# Changing a nanobody's interface with a Lachnospiraceae WXG100 protein

The starting design is a 116-residue nanobody that sits against a helical face of its target, a WXG100 family type VII secretion target from Lachnospiraceae. The structures and the binding verdicts drawn from them are all computed, not measured.

Target sequence: MAKKITVTTQSLRSKKSNLENKNQQLSNKISKLVEAEAKLNQQWDGEANDKFHAAFNADKAKMDKFHAAIQKYCTSLENIIKQYEKTEQANAQIASKRTYH

Starting nanobody: QVQLQESGGGLVQAGGSLRLSCVASGRTDSLLAMVWFRQAPGKERKFVAAIMGGRTNYAESVKGRFTISRDNAKNTVHLQMNSLKPEDTAVYYCHSISYETQEEYWGKGTQVTVSS

Co-folded model of the target and the binder:
């Protein structure tokens, strides 16, 4: 019983950590793309590139929305994990009182 | 380490057509866009056309006459140049940037000469 609950919360925390790491990688890539697009715009002197820049910003906005959605999902998952951890801690205290070994 | 190679330049009469190609090789998966520039003798390098994803942009002086396209299978970008004018005479350069390294890459250029 305590072993099964512990494995479940470890698995959920591992999955949340992986999502957070991937979401940070997405944030870093967005920053790199913005920097590179700015350098390209400096090379386009004299010609309006407003359509190109607008299209890039639309793509950036989609990525920002996806990043924000993953953040919200991770917050919800954290709340679920905290509930399971409370149950896990309570069960471990019961087992300790019974000299569980 | 990206190498860009242009080809397809040459001598053509006014009103004629040429098709330029830029082949990208090496670590091309982080290239943001493919851009054509041109430089006439004694002039500054000027923007011609760009493709990023499926989106294109053109200098006003070439709209309706030039078309940029991409062949993803061959890492090749094309510039179809129609209704050529003597003022299109220039060395045409292919250009890109890696968003991972922020390194800029330029081809060696290909000469386009339009005679009247």
């Amino acid at each position: 019983m305590a072993k099964k609950i512990t494995v479940t919360t470890q698995s959920l925390r591992s999955k949340k950590s992986n999502l957070e790491n991937k979401n940070q990688q997405l944030s870093n890539k967005i920053s790199k793309l913005v920097e590179a697009e700015a350098k390209l715009n400096q090379q386009w002197d004299g010609e309006a590139n407003d359509k190109f820049h607008a299209a890039f910003n639309a793509d950036k906005a989609k990525m920002d929305k996806f990043h924000a959605a993953i953040q919200k999902y991770c917050t919800s998952l954290e709340n679920i994990i905290k509930q399971y951890e409370k149950t896990e801690q309570a069960n471990a205290q019961i087992a300790s009182k019974r000299t569980y070994h | 380490q990206v190498q860009l190679q242009e080809s397809g330049g040459g001598l053509v009469q006014a009103g004629g057509s040429l098709r330029l190609s830029c082949v990208a090789s090496g670590r091309t998966d982080s290239l943001l866009a493919m851009v054509w520039f041109r430089q006439a003798p004694g002039k500054e390098r000027k923007f011609v056309a760009a493709i990023m994803g499926g989106r294109t942009n053109y200098a006003e002086s070439v709209k309706g006459r030039f078309t940029i396209s991409r062949d993803n299978a061959k890492n090749t970008v094309h510039l179809q140049m129609n209704s050529l004018k003597p003022e299109d005479t220039a060395v045409y350069y292919c250009h890109s940037i890696s968003y991972e390294t922020q390194e800029e890459y330029w081809g060696k250029g290909t000469q386009v000469t339009v005679s009247s």

Numbering is sequential along each chain, not by an antibody scheme. The binder's CDR3 lies along the target helix from Lys29 to Gln43, with CDR1 beside it. CDR2 covers target Phe52, Ala55 and Phe56, while binder Val35, Phe37 and Phe47 gather around Trp44 in a target loop. Each candidate is made from, and compared with, the best design so far, which I call the working design.

## Y99R

One would expect the Y99R candidate to bind much more weakly than the working design. The binder's Tyr99, in CDR3, rests against target Lys29, Lys32 and Leu33, and with arginine the complex cannot be placed reliably. Probably a flexible cation is a poor substitute for a ring between two lysines.

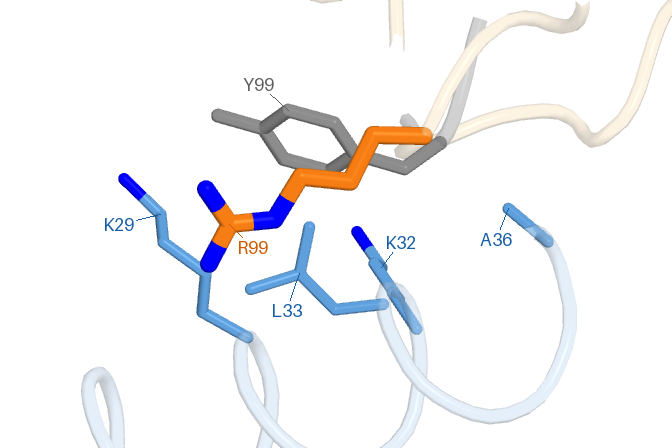
Y99R overlaid on the earlier pose near target Lys29, Lys32 and Leu33, with the old side chain gray, the new one orange and the target blue. These views use one predicted model apiece and draw its polar contacts as dashes; a bond that most other predictions lack is treated as absent in the text.

## Y99L + E100Y

With Y99L + E100Y, predicted binding drops sharply. The pair removes both the Tyr99 ring and the salt bridge from binder Glu100 to target Lys32, and no dependable pose emerges. Either loss could be responsible.

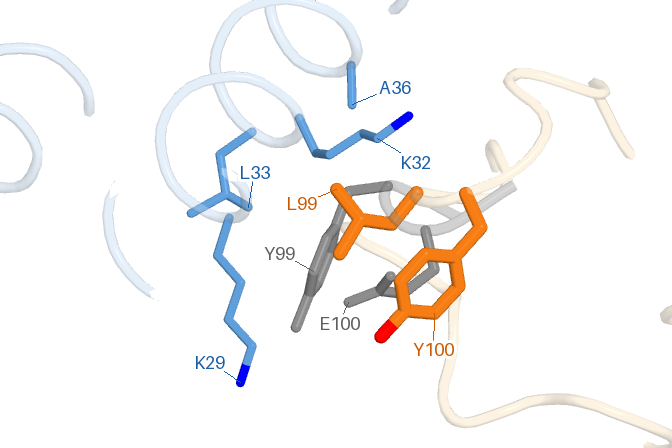
Y99L + E100Y beside target Lys29, Lys32 and Leu33.

## M52R

For M52R, the modelled affinity holds steady. Binder Met52, in CDR2, packs against target Phe52 and Phe56. Arginine keeps both contacts, adding a salt bridge to target Glu37 and a hydrogen bond to the Phe52 backbone. The cost of taking a charge out of water may offset these additions. Methionine stays.

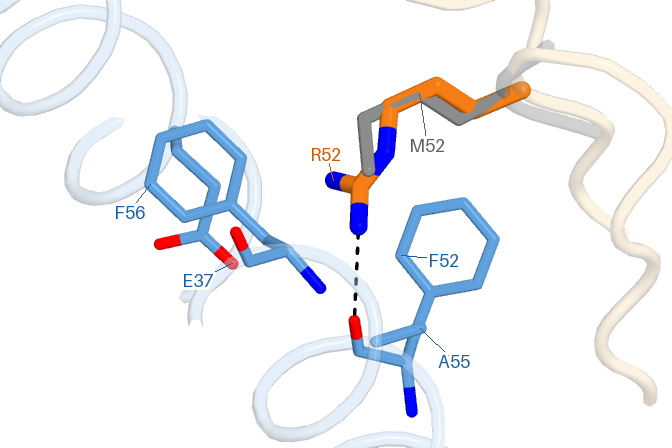
M52R among target Glu37, Phe52 and Phe56.

## M52E + G54D

The prediction for M52E + G54D is affinity-neutral. Binder Glu52 keeps target Phe52, loses Phe56 and sits near the like-charged Glu37, while CDR2 position 54 makes no lasting contact as glycine or aspartate. New packing of binder Arg55 on target Phe52, and of binder His95 on target Gln43, may compensate. Neither change is kept.

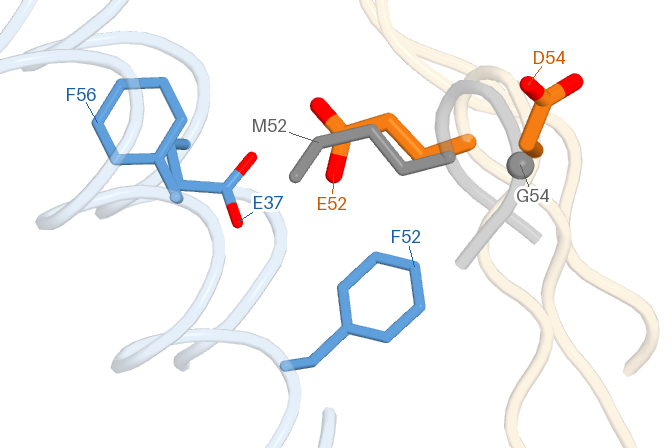
M52E + G54D with target Glu37, Phe52 and Phe56.

## Q102I

After Q102I, predicted binding is reduced. Binder Gln102, in CDR3, hydrogen-bonds to the backbone of target Lys32 and lies against Glu35 and Ala36. Isoleucine leaves the pose uncertain, perhaps because a branched, nonpolar side chain suits this partly polar spot badly.

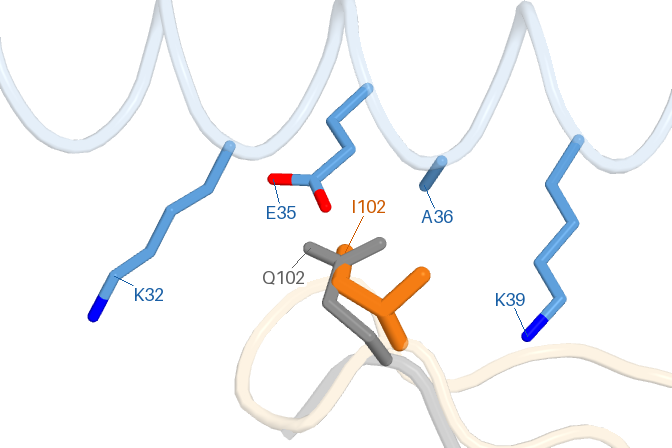
Q102I near target Lys32, Glu35 and Ala36.

## A33I + R55Y

Given A33I + R55Y, the model expects greatly diminished binding. Binder Ala33, in CDR1, only grazes target Leu40 and Phe52. Binder Arg55 touches target Ala55 and pairs with Asp59, though it is also near Lys62. The candidate has no trustworthy pose, which could reflect crowding at 33, the lost salt bridge, or both.

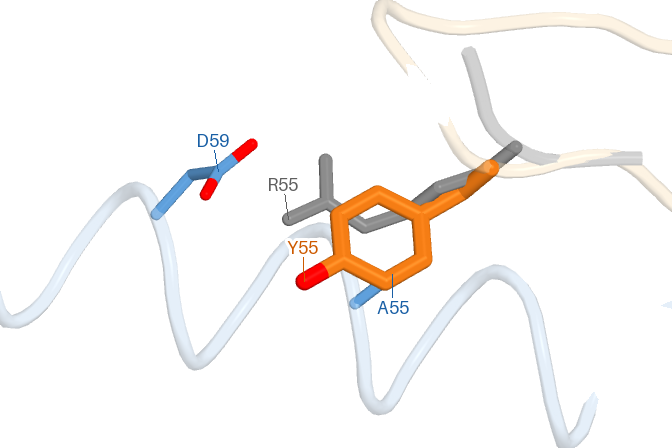
R55Y beside target Ala55 and Asp59.

## Y99F + E100M

The Y99F + E100M candidate should, by prediction, bind more weakly than the working design. Phenylalanine keeps the ring at binder position 99 but lacks the hydroxyl, and methionine cannot form a salt bridge with target Lys32. The placement is uncertain, and the two effects cannot be separated.

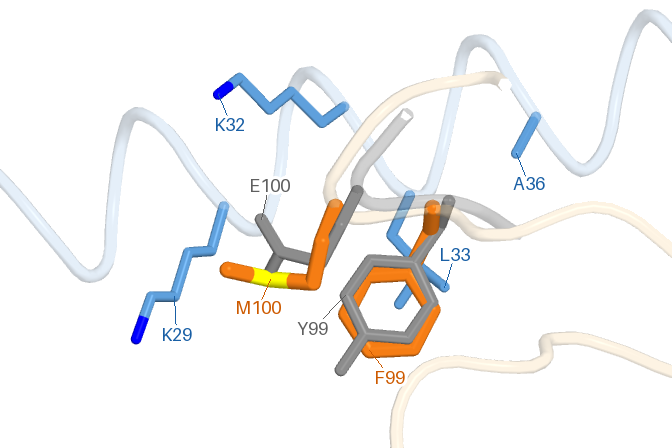
Y99F + E100M with target Lys29, Lys32 and Leu33.

## E104Y

With E104Y, computed binding goes up substantially. Binder Glu104, in CDR3, offers only a hydrogen bond to target Gln43. Tyrosine keeps a bond to that residue, adds one to the backbone of target Lys39, and packs against both. Elsewhere, binder Ala33 settles onto target Phe52 and binder Val35 onto target Leu40.

The likely reason is that lysine and glutamine have nonpolar stems that a ring can cover, while the hydroxyl still allows hydrogen bonding. This candidate becomes the working design.

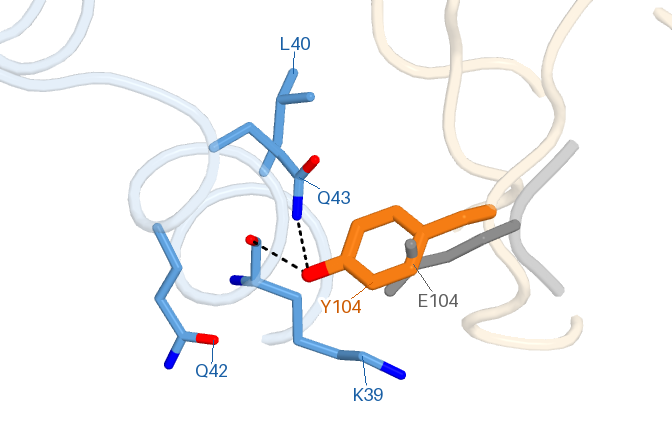
E104Y beside target Lys39 and Gln43.

## I97Y + Y104E

For I97Y + Y104E, the predicted affinity declines steeply. Binder Ile97, in CDR3, nestles against target Ala36, Lys39 and Leu40, and the second change gives up the Tyr104 contacts. No reliable pose remains. Since the starting design docks with Glu104, tyrosine at 97 probably does harm of its own, perhaps through its bulk.

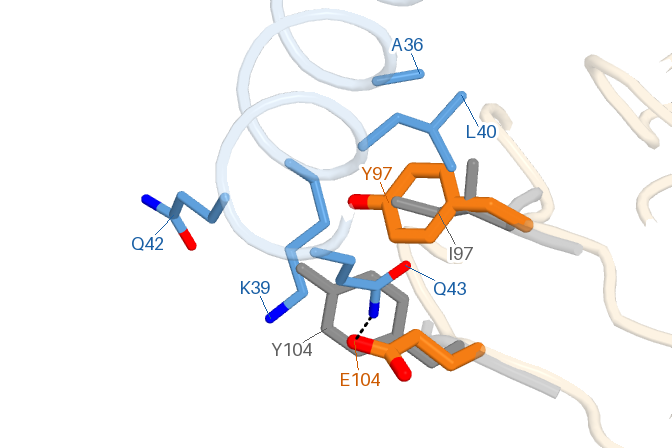
I97Y + Y104E along target Ala36, Lys39, Leu40 and Gln43.

## L32S

L32S is predicted to be strongly affinity-reducing. In the working design, binder Leu32 of CDR1 touches target Ala36, Glu37, Leu40 and Phe56. With serine the model settles on no clear arrangement, presumably because a small polar residue leaves this mostly hydrophobic patch unfilled.

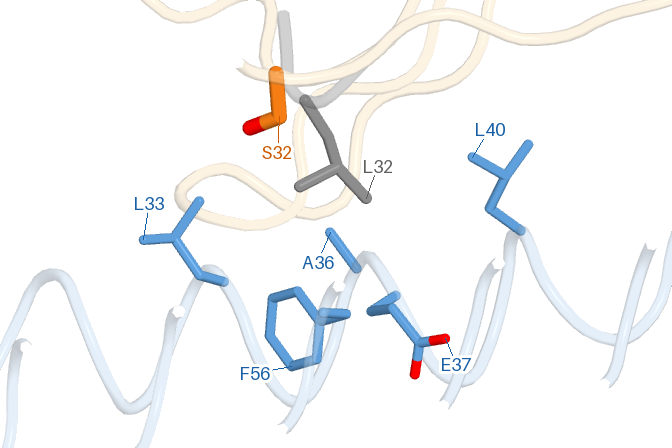
L32S overlaid on the earlier pose near target Ala36, Glu37, Leu40 and Phe56.

## Y104D

After Y104D, modelled binding is much reduced. Aspartate forms a salt bridge with target Lys39 and hydrogen-bonds to Gln43, but the ring's packing and the backbone bond disappear. Binder Ala33, Val35 and Phe37 also lose target Phe52, Leu40 and Gln43 respectively, although binder Ala50 gains target Trp44. Here, covering the helix appears to be worth more than pairing charges.

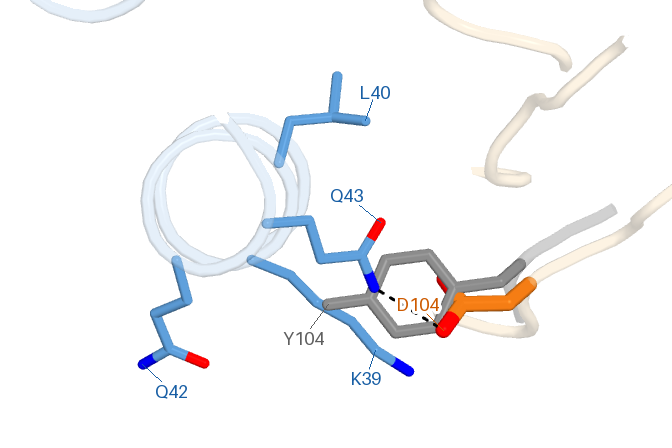
Y104D beside target Lys39 and Gln43.

## I97L

Given I97L, the model expects severely diminished binding. Leucine touches the same target residues as isoleucine (Ala36, Lys39 and Leu40), so the local contacts do not explain it. Farther off, binder Ala33 loses target Phe52 and binder Met52 loses target Phe56, while binder Ala50 gains target Trp44. The different branching may shift how the nanobody sits.

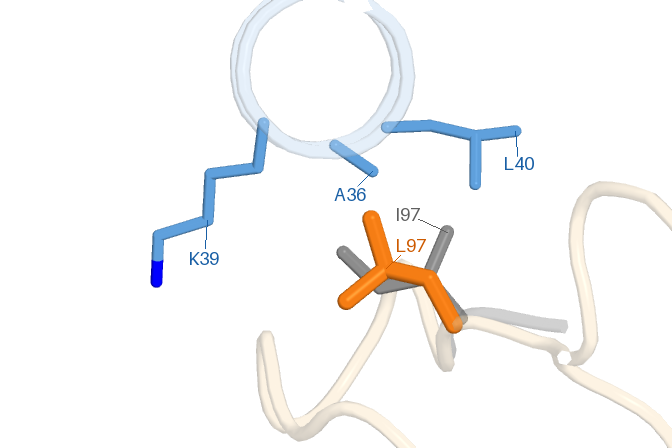
I97L against target Ala36, Lys39 and Leu40.

## L32Y

One would expect L32Y to bind far more weakly than the working design. Like leucine, tyrosine reaches target Glu37, Leu40 and Phe56, and it trades Ala36 for Leu33 and Phe52. The wider reach does not account for the drop. Together with serine, it suggests that this site needs a particular size and shape.

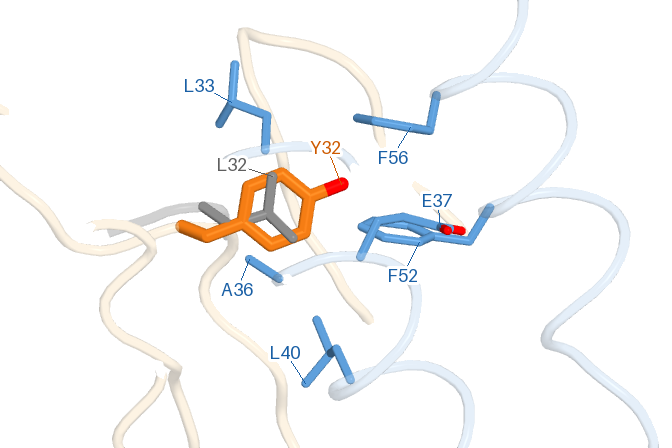
L32Y among target Leu33, Glu37, Leu40, Phe52 and Phe56.

## Q102N

With Q102N, predicted binding stays put. In the working design, binder Gln102 bonds to the backbone of target Lys32 and Ala36 and packs against Glu35, Ala36 and Lys39. Asparagine retains only a hydrogen bond from its own backbone to target Lys39. Those side-chain contacts seem dispensable, so isoleucine's trouble may lie in its shape or greasiness. Glutamine stays.

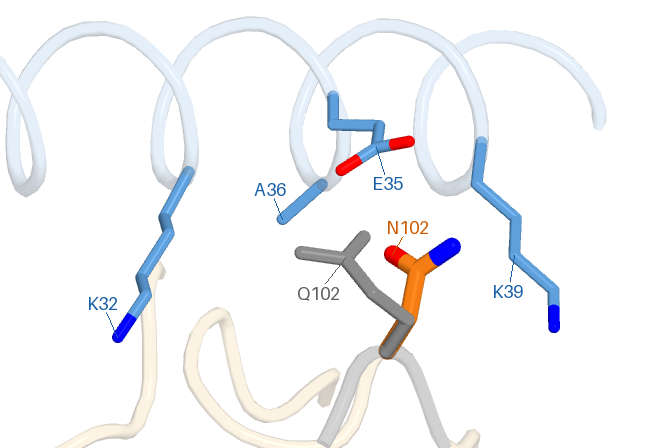
Q102N near target Lys32, Glu35, Ala36 and Lys39.

## Y99N

For Y99N, the computed affinity declines heavily. Asparagine is too short to mimic the ring lying across target Lys29, Lys32 and Leu33, and no credible pose results. It is uncharged, so repulsion cannot be the whole story at this position.

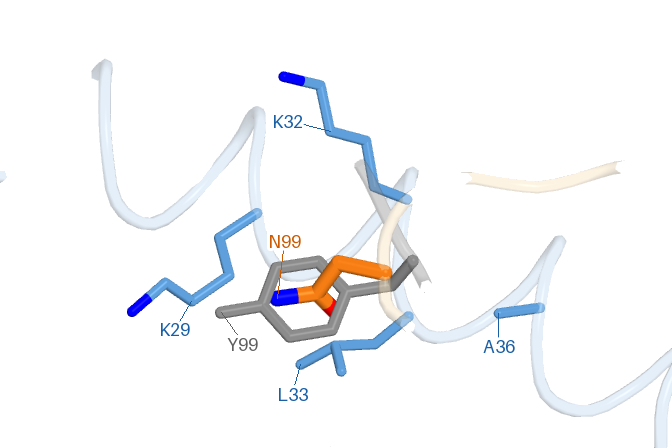
Y99N overlaid on the earlier pose near target Lys29, Lys32 and Leu33.

## A33M + Y99F

The prediction for A33M + Y99F is a large loss of affinity. Binder Ala33 now sits against target Phe52, where methionine may not fit, and Tyr99 loses its hydroxyl beside the target lysines. The pose is unresolved, and with neither change tried alone, neither can be singled out.

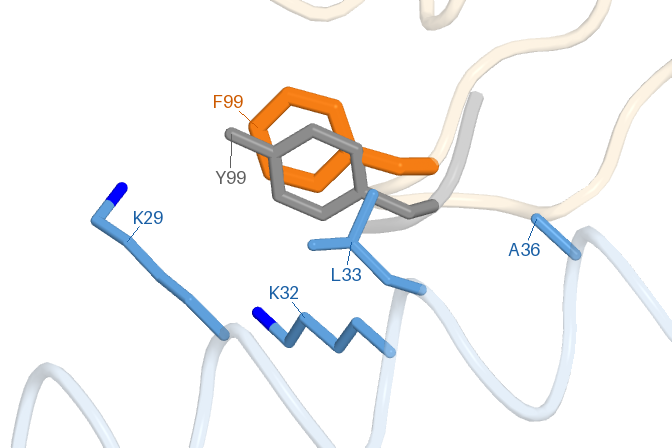
Y99F beside target Lys29, Lys32 and Leu33.

## Y99D

After Y99D, predicted binding is greatly reduced. Aspartate could in principle pair with target Lys29 or Lys32, yet the complex has no dependable placement. Positive, neutral and negative replacements have all fared badly, which points to tyrosine's broad packing surface as the useful feature.

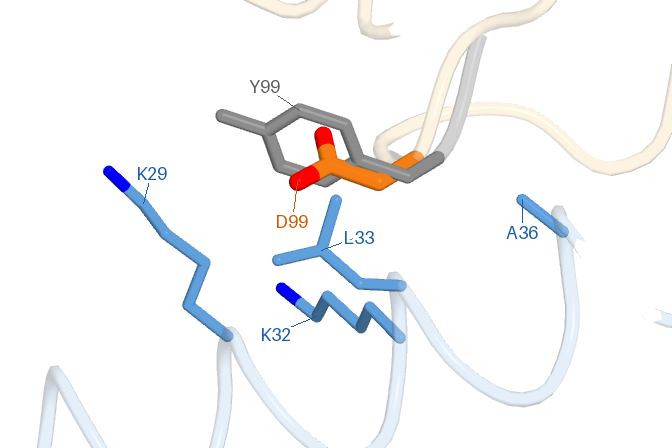
Y99D overlaid on the earlier pose near target Lys29, Lys32 and Leu33.

## M52R + N57T

Given M52R + N57T, the model expects improved binding. Binder Met52 touches target Phe52, Ala55 and Phe56 in the working design. Arginine keeps both rings, drops Ala55 and forms a salt bridge, this time with target Asp59. Also in CDR2, threonine keeps Asn57's contact with target Phe52 and adds Lys51.

Arginine's long stem and charged tip plausibly suit aromatics bordered by an acid, and threonine offers a methyl group for packing. However, M52R alone was predicted neutral before Tyr104 arrived, and N57T is never tried alone, so the credit goes to the pair. Both changes join the working design.

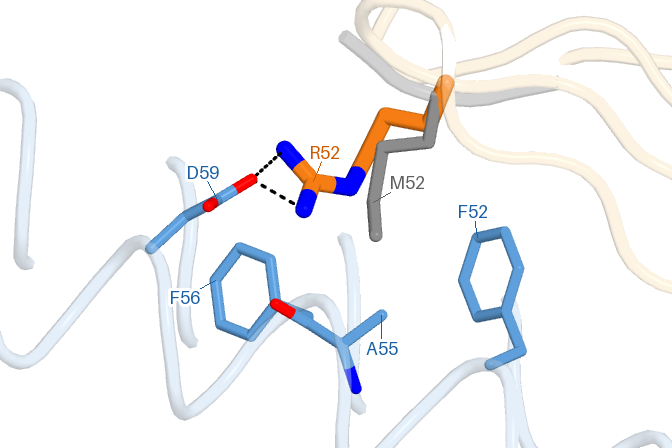
M52R with target Phe52, Phe56 and Asp59.

## L32K + A59V

One would expect L32K + A59V to bind much more weakly than the working design. Lysine puts a charge where binder Leu32 packs against target Ala36, Glu37 and Leu40, and valine enlarges CDR2's Ala59, which only brushes target Ala48. No convincing pose is found. The other changes at 32 make lysine a suspect, but valine may contribute.

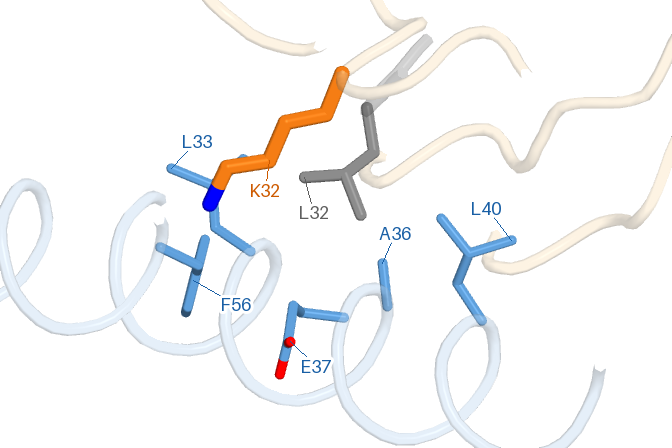
L32K overlaid on the earlier pose near target Ala36, Glu37 and Leu40.

## What this target wants from a binder

The best design overall carries M52R + N57T + E104Y. It is predicted to bind far better than the starting nanobody, and its interface is modelled with confidence.

Final sequence: QVQLQESGGGLVQAGGSLRLSCVASGRTDSLLAMVWFRQAPGKERKFVAAIRGGRTTYAESVKGRFTISRDNAKNTVHLQMNSLKPEDTAVYYCHSISYETQEYYWGKGTQVTVSS

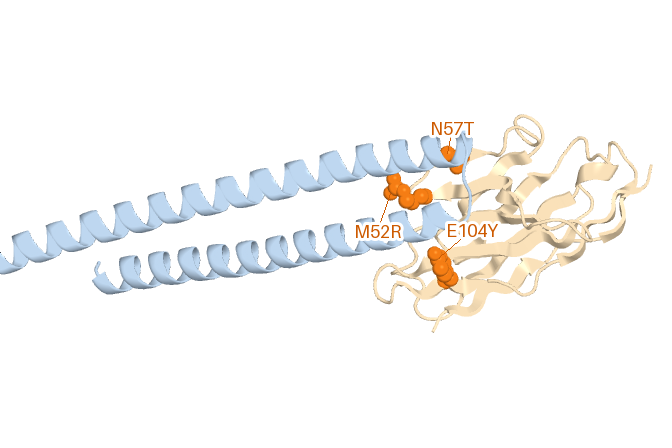
The final complex, with the target pale blue, the binder pale orange and the side chains that differ from the start as orange spheres.

The predictions favor tyrosine at binder positions 99 and 104, each covering lysine stems on the target helix. Between them, around target Ala36 and Leu40, they favor the exact shapes of binder Leu32 and Ile97. Binder Val35, Phe37 and Phe47 surround target Trp44, though their importance is untested.

In CDR2, the predictions favor Arg52 together with Thr57 over the target's aromatic patch and Asp59, although position 52 tolerates several chemistries. Position 102 accepts either amide side chain. Binder Ala33, Arg55 and Glu100 are sensible to keep, with the caveat that they were changed only in pairs.

The predictions argue against trading either tyrosine for a charge, resizing Leu32, reshaping Ile97 or putting isoleucine at 102. On this target, a close fit appears to count for more than an extra salt bridge.